# Minibinder variants against a VapC family toxin

The target is a type II toxin-antitoxin system VapC family toxin from the Terrabacteria group.

Target sequence: MAFYYVDSSALVKRYIRETGSAWVVSLFDPTLNNDVLISAITGVEIVAAIIRRGRGPSISTTDATAACFQFRSDLQSDYQVVELTDSIINSAMALAETYALRGYDAVQLATGCAINDLCTSNSLPPLTFVSADNELNAAAASEGLIVENPNSYP

Starting binder sequence: MSKEEKIAYYKQEIAKYVKKARAAEAKLAKDPGSEELKRLVRSLKYIAARYFIGLVEVEIINPN

The two are predicted to dock like this:
């Protein structure tokens, strides 16, 4: 059992079959008792990513609609959703300045750092930051987070 | 319970079950084949994790 913070670039792999999807899906095996945390902005990013894929050749619009329905269902049962607090937004601004991150990537990193600080300050194992974005992962590692990239798995 | 009382409660319970898990891990290190001690360690960590999610809800998800 572990704590995972999952960025949008990795979480989309649960809903669209691609490199690393099996590994991402495995985090949700109920026998593992993992806790998965996401930002409130991830909901918008996942829906947008699925719909954009449905306009391309890789999945049908029917499959994209079904994936969005499944994601909305999973939001109610599988994820701890972290709101955008003033503290997280201010931290994200500082991280964007430090690492030249895109705005949403800075929010993902700030949120992961906030949860990890609660883990370590309460003597719990550090969380694993899960992202398929190399630039974001380099910043996360520089902030001292444990990082996994689903693209490293089949 | 007030928000402050919930935070204190969750932190107290996390510390309690972290301490219990560390004690069980020390026993398991001396008897690494014990399935009973393995189950105990997993159970104590699971309980600590439940209180931690409660703390996240109060401190980060619902800050006011």
């Amino acid at each position: 059992m572990a704590f995972y913070y999952v960025d949008s670039s990795a979480l989309v792999k649960r809903y669209i079959r691609e490199t690393g999807s099996a590994w991402v899906v495995s985090l949700f095996d109920p026998t593992l008792n993992n806790d998965v945390l996401i930002s409130a902005i991830t909901g918008v990013e996942i829906v947008a990513a699925i719909i954009r894929r449905g306009r391309g050749p890789s999945i049908s619009t029917t499959d994209a609609t079904a994936a969005c329905f499944q994601f909305r269902s999973d939001l109610q049962s599988d994820y701890q959703v972290v709101e955008l607090t003033d503290s997280i937004i201010n931290s994200a601004m500082a991280l964007a300045e430090t690492y030249a991150l895109r705005g949403y990537d800075a929010v993902q990193l700030a949120t992961g750092c906030a949860i990890n600080d609660l883990c370590t300050s309460n003597s719990l194992p550090p969380l694993t930051f899960v992202s398929a974005d190399n630039e974001l992962n380099a910043a996360a590692a520089s902030e001292g987070l444990i990082v996994e990239n689903p693209n490293s798995y089949p | 319970m007030s928000k402050e009382e919930k935070i204190a409660y969750y932190k107290q319970e996390i510390a309690k079950y972290v301490k219990k898990a560390r004690a069980a891990e020390a026993k398991l290190a001396k008897d690494p084949g014990s399935e009973e001690l393995k189950r105990l360690v997993r159970s104590l960590k699971y309980i600590a994790a439940r209180y931690f999610i409660g703390l996240v809800e109060v401190e980060i998800i619902n800050p006011n």

All structures and mutation effects are inferred from computational predictions of the interface rather than measured.

## 1. I53R

I53R is predicted to bind far worse than the starting design. In binder helix 2, Ile53 rests against target strand residues Asp35 and Gln80, whereas the arginine variant cannot be placed reliably on the target. A long, charged side chain may fit poorly here despite the nearby aspartate.

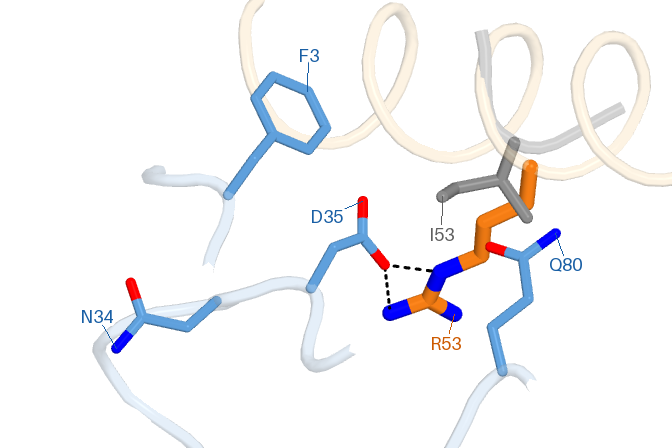
I53R with target Phe3, Asn34, Asp35 and Gln80, showing the old side chain in gray, the new one in orange and target residues in blue. These views use one predicted model apiece and draw its polar contacts as dashes; some don't hold up in repeat predictions, and the text doesn't count them.

## 2. L55S

L55S brings a large predicted loss relative to the starting design. Leu55, in binder helix 2, only grazes target Asn122, and serine keeps no consistent contact. So faint a contact hardly explains the loss, which may instead reflect weaker helix formation or reduced hydrophobic packing.

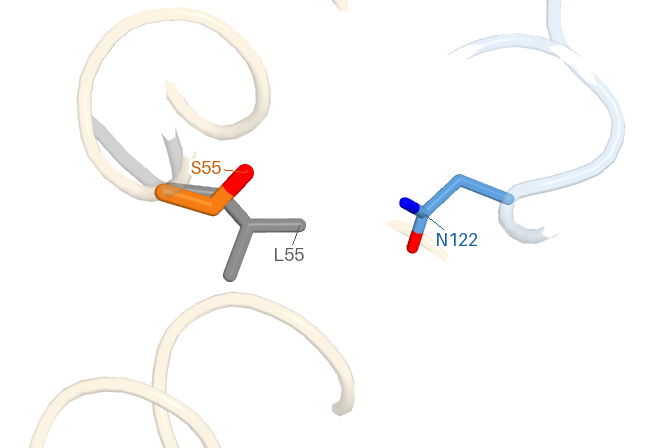
L55S beside target Asn122.

## 3. E57R

The E57R variant is expected to be a stronger binder than the starting design. Glu57 in binder helix 2 scarcely reaches target Gln80, while arginine forms a hydrogen bond with it, plausibly through its longer reach and donor groups. This variant becomes the current lead.

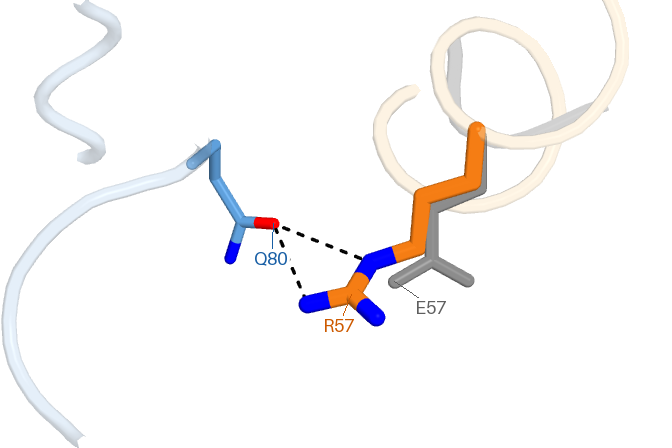
E57R beside target Gln80.

## 4. L55M

L55M is predicted to be tolerated, ranking level with the current lead. The binder's Leu55 brushes target Leu118 and Asn122, and methionine settles more fully against both helix residues. The closer packing brings no evident advantage, so leucine stays.

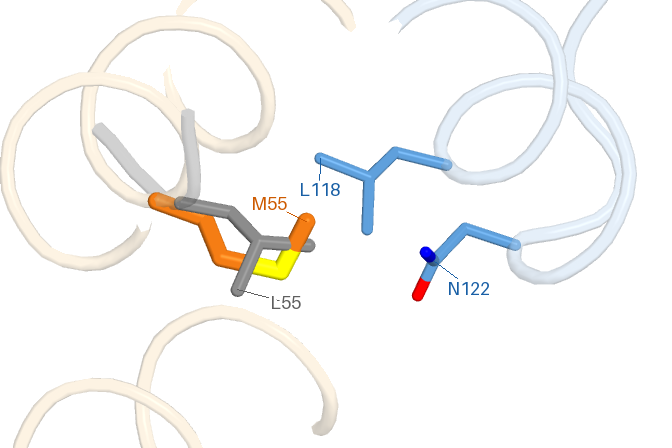
L55M with target Leu118 and Asn122.

## 5. I47K

I47K leaves predicted binding essentially unchanged and is not adopted. Neither isoleucine nor lysine at this position in binder helix 2 makes a lasting target contact, which probably explains why the added charge matters little.

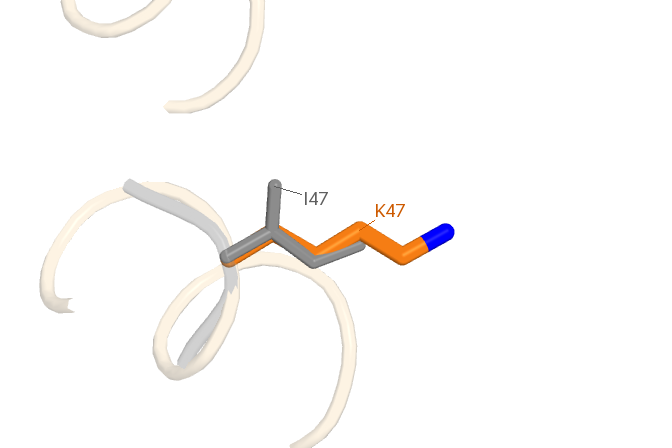
I47K, with no target residue close enough to draw.

## 6. V18A

V18A is expected to hurt binding severely. Val18 in binder helix 1 lightly touches target Asn122, Ser123 and Leu124, and alanine loses these contacts. Valine may seal the edge of the interface or support packing between the binder's helices, although its marginal contacts leave the cause uncertain.

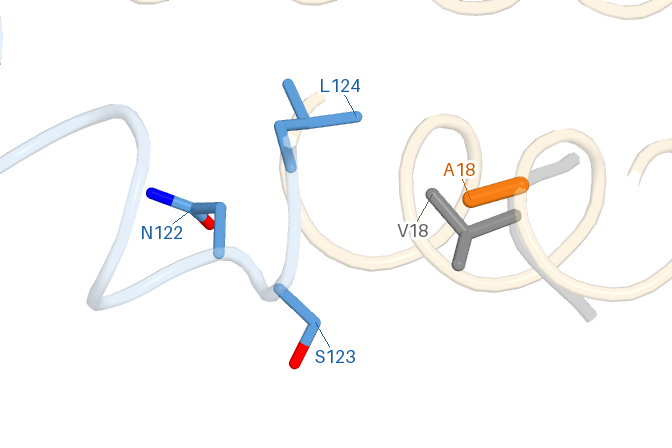
V18A with target Asn122, Ser123 and Leu124.

## 7. F52M

With F52M, the design is predicted to bind worse than the current lead. Phe52 in binder helix 2 nestles among target Phe3, Leu118, Cys119 and Leu124. Methionine retains these partners, and binder Ile53 gains contact with target Phe3, so lost contacts do not account for the result. A rigid aromatic ring may fill this hydrophobic patch better than a flexible chain.

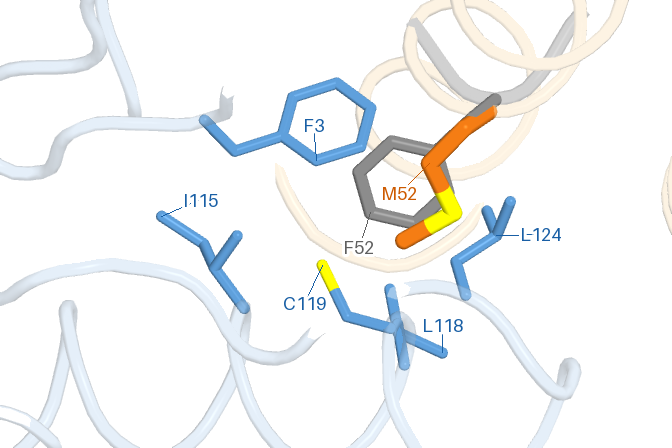
F52M among target Phe3, Ile115, Leu118, Cys119 and Leu124.

## 8. R57N

The R57N variant is expected to be a weaker binder. The hydrogen bond from binder Arg57 to target Gln80 gives way to a glancing contact, although binder Phe52 gains packing against target Ile115. Asparagine can also donate hydrogen bonds but is probably too short to do so here.

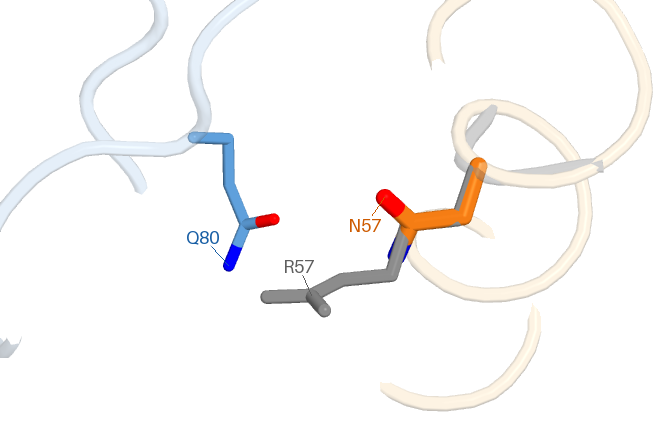
R57N beside target Gln80.

## 9. K45Y

K45Y produces a predicted loss. At this site in binder helix 2, lysine and tyrosine both just skim target Met1. Nearby, binder Tyr46 loses its packing against that methionine while binder Ala49 gains it, and binder Phe52 picks up target Ile115. The new ring may disturb its neighbor's fit.

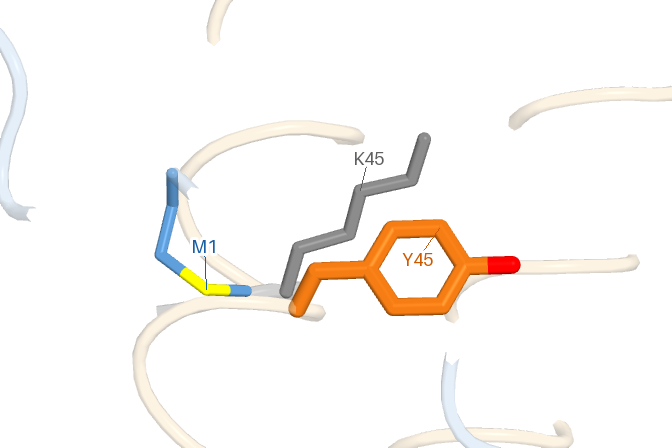
K45Y beside target Met1.

## 10. R50K

R50K is predicted to be highly damaging. Arg50 in binder helix 2 forms a salt bridge with target Asp35, whereas lysine holds no stable target contact. Positive charge alone seems insufficient, suggesting that the pairing depends on arginine's reach and broad guanidinium group.

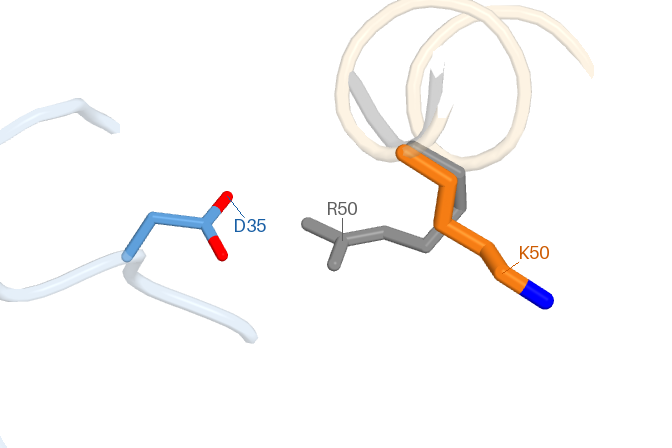
R50K beside target Asp35.

## 11. A49N

A49N yields a predicted gain and joins E57R in the current lead. Both alanine and asparagine lie against target Phe3 from binder helix 2, so no new partner explains the improvement. The modestly larger side chain may fill the space beside the ring more closely.

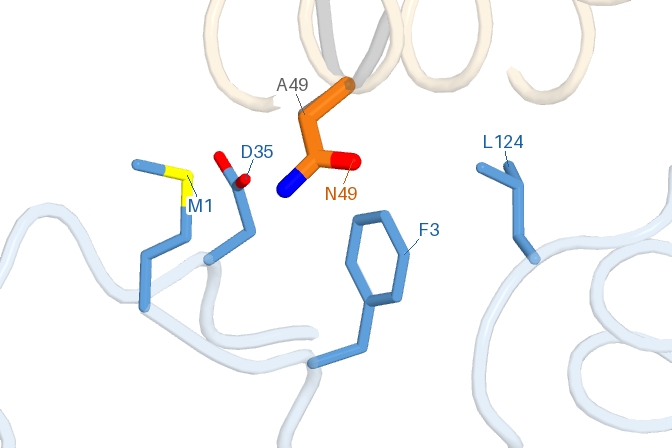
A49N with target Met1, Phe3, Asp35 and Leu124.

## 12. I47K

In the A49N/E57R background, I47K is expected neither to help nor to hurt. Binder position 47 again has no persistent target contact with either side chain, and the current lead keeps isoleucine.

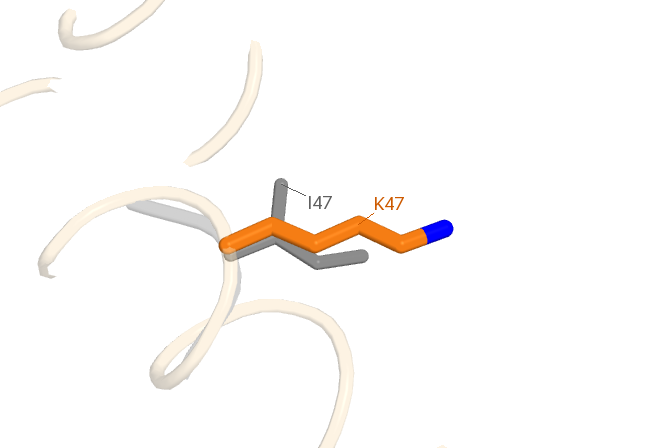
I47K, with no target residue near enough to be shown.

## 13. N49F

N49F is predicted to bind far worse than the current lead. Binder Asn49 sits against target Phe3, but with phenylalanine no dependable binding arrangement emerges. Although aromatic rings often pack well together, this space is probably too tight for another one.

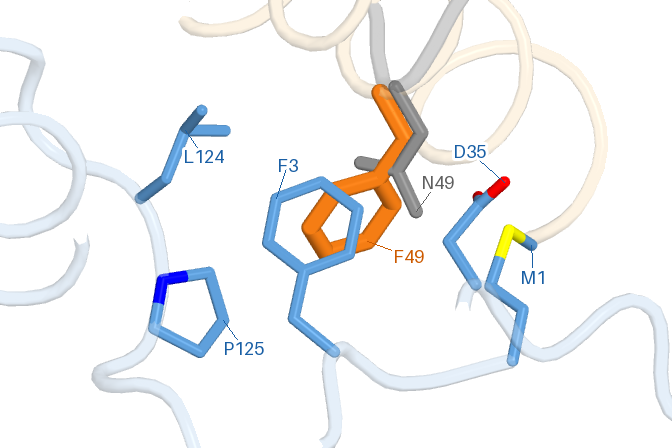
N49F with target Met1, Phe3, Asp35, Leu124 and Pro125.

## 14. I53M

The I53M variant is predicted to bind about as well as the current lead and is not carried forward. Methionine preserves isoleucine's contacts with target Asp35 and Gln80 and adds target Phe3. Elsewhere, binder Val56 gains target Ile115, while binder Ile61 loses target Val82. An uncharged, hydrophobic side chain of similar size appears sufficient.

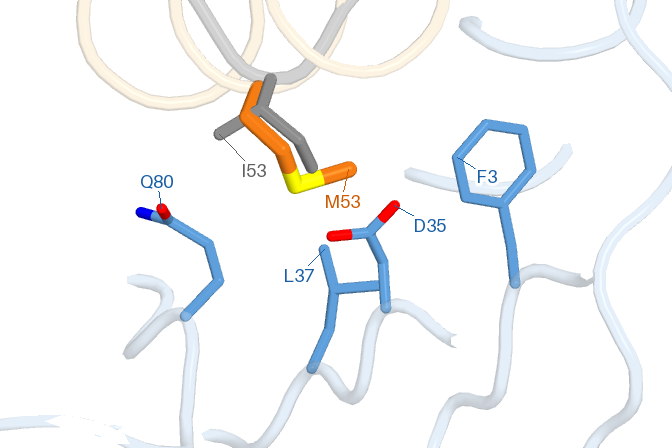
I53M with target Phe3, Asp35, Leu37 and Gln80.

## 15. P63E

P63E gives neither a predicted gain nor a loss. Pro63, in the binder's terminal loop, makes only light contact with target Thr85, and glutamate lies more closely against it. This peripheral contact seems to add little, and proline is retained.

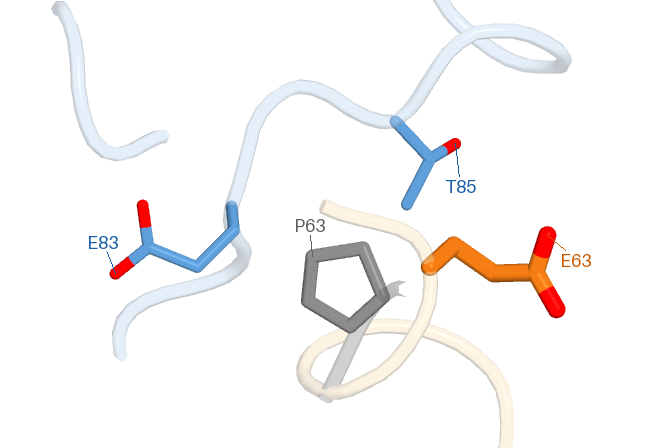
P63E with target Glu83 and Thr85.

## 16. I14Y

The I14Y variant is expected to be a much weaker binder. Ile14 in binder helix 1 leans on target loop residue Leu124, while the tyrosine variant has no well-defined placement on the target. The larger ring may crowd a junction suited to a compact aliphatic side chain.

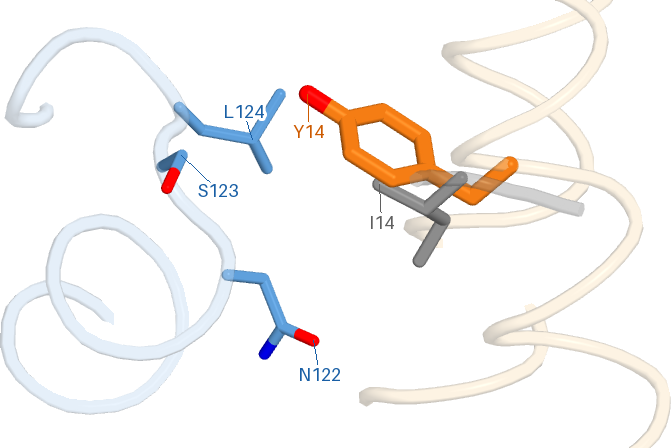
I14Y with target Asn122, Ser123 and Leu124.

## 17. L55Y

L55Y is predicted to be tolerated, without displacing the current lead. Binder Leu55 brushes target Asn122, whereas tyrosine rests on target Leu118. Together with the methionine and serine variants, this suggests that the position needs hydrophobic bulk but accepts several shapes.

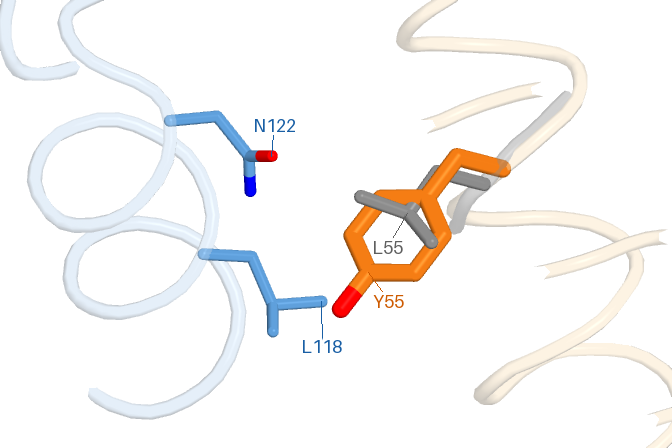
L55Y with target Leu118 and Asn122.

## 18. V56A

V56A is predicted to be advantageous and enters the current lead. Val56 in binder helix 2 grazes target Leu37 and Leu118, and alanine grazes only the latter. Binder Ile53 now meets target Phe3, binder Leu55 meets target Leu118, and binder Ile61 forms a backbone-to-backbone hydrogen bond with target Glu83. Meanwhile, binder Ile60 and Ile61 lose packing against target Val82 and Val81, respectively. The smaller side chain may let the helix settle into a better position.

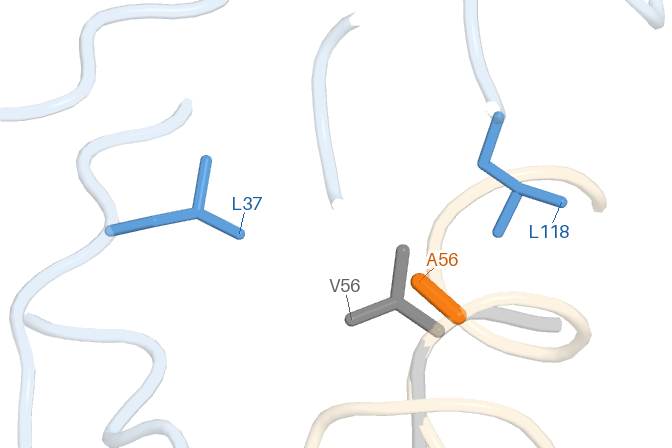
V56A with target Leu37 and Leu118.

## 19. F52S

F52S causes a large predicted loss. In the current lead, binder Phe52 is surrounded by target Phe3, Ile115, Leu118, Cys119 and Leu124; with serine, the binder's placement becomes uncertain. A small polar residue presumably leaves this hydrophobic patch unfilled.

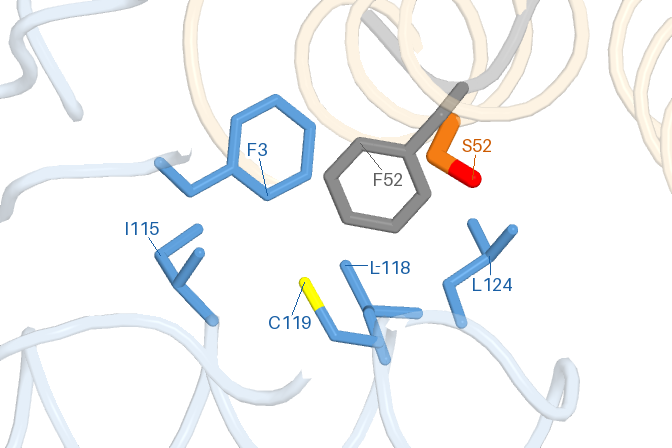
F52S among target Phe3, Ile115, Leu118, Cys119 and Leu124.

## Final design and target preferences

The best design in the series carries A49N/V56A/E57R. It is predicted to bind far better than the starting design, and its interface is modelled with confidence.

Final binder sequence: MSKEEKIAYYKQEIAKYVKKARAAEAKLAKDPGSEELKRLVRSLKYIANRYFIGLARVEIINPN

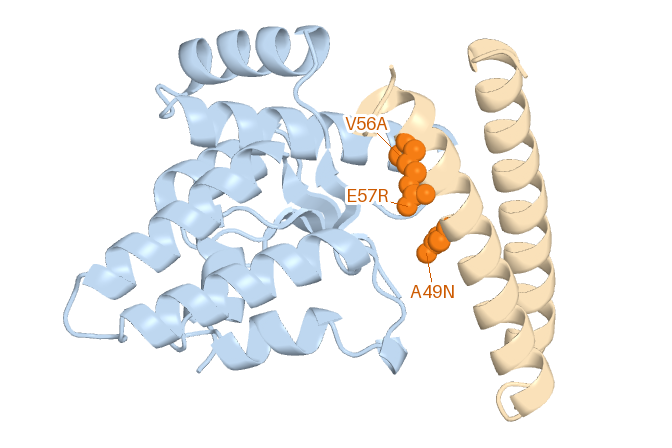
The final complex, with the target in pale blue, the binder in pale orange and the side chains changed by A49N/V56A/E57R as orange spheres.

The predictions favor a hydrophobic center built on binder Phe52, which covers target Phe3, Ile115, Leu118, Cys119 and Leu124. Around it, they favor Ile14 and Val18 in binder helix 1, with isoleucine or methionine at 53 and a sizeable, largely nonpolar residue at 55 in helix 2. Binder Tyr46, Ile60 and Ile61 also contribute contacts, although no variant tests them.

The preferred polar contacts come from binder arginines, with Arg50 pairing with target Asp35 and Arg57 reaching target Gln80. Space appears limited at binder positions 49 and 56, where asparagine and alanine, respectively, rank best. Binder positions 47 and 63 tolerate the charged residues tried.

The predictions disfavor aromatic rings at binder positions 14, 45 and 49, arginine at 53, and shorter replacements for the arginines at 50 and 57. They also argue against replacing the ring at binder position 52 or removing hydrophobic bulk at 18 and 55, where even side chains that hardly meet the target are expected to matter greatly.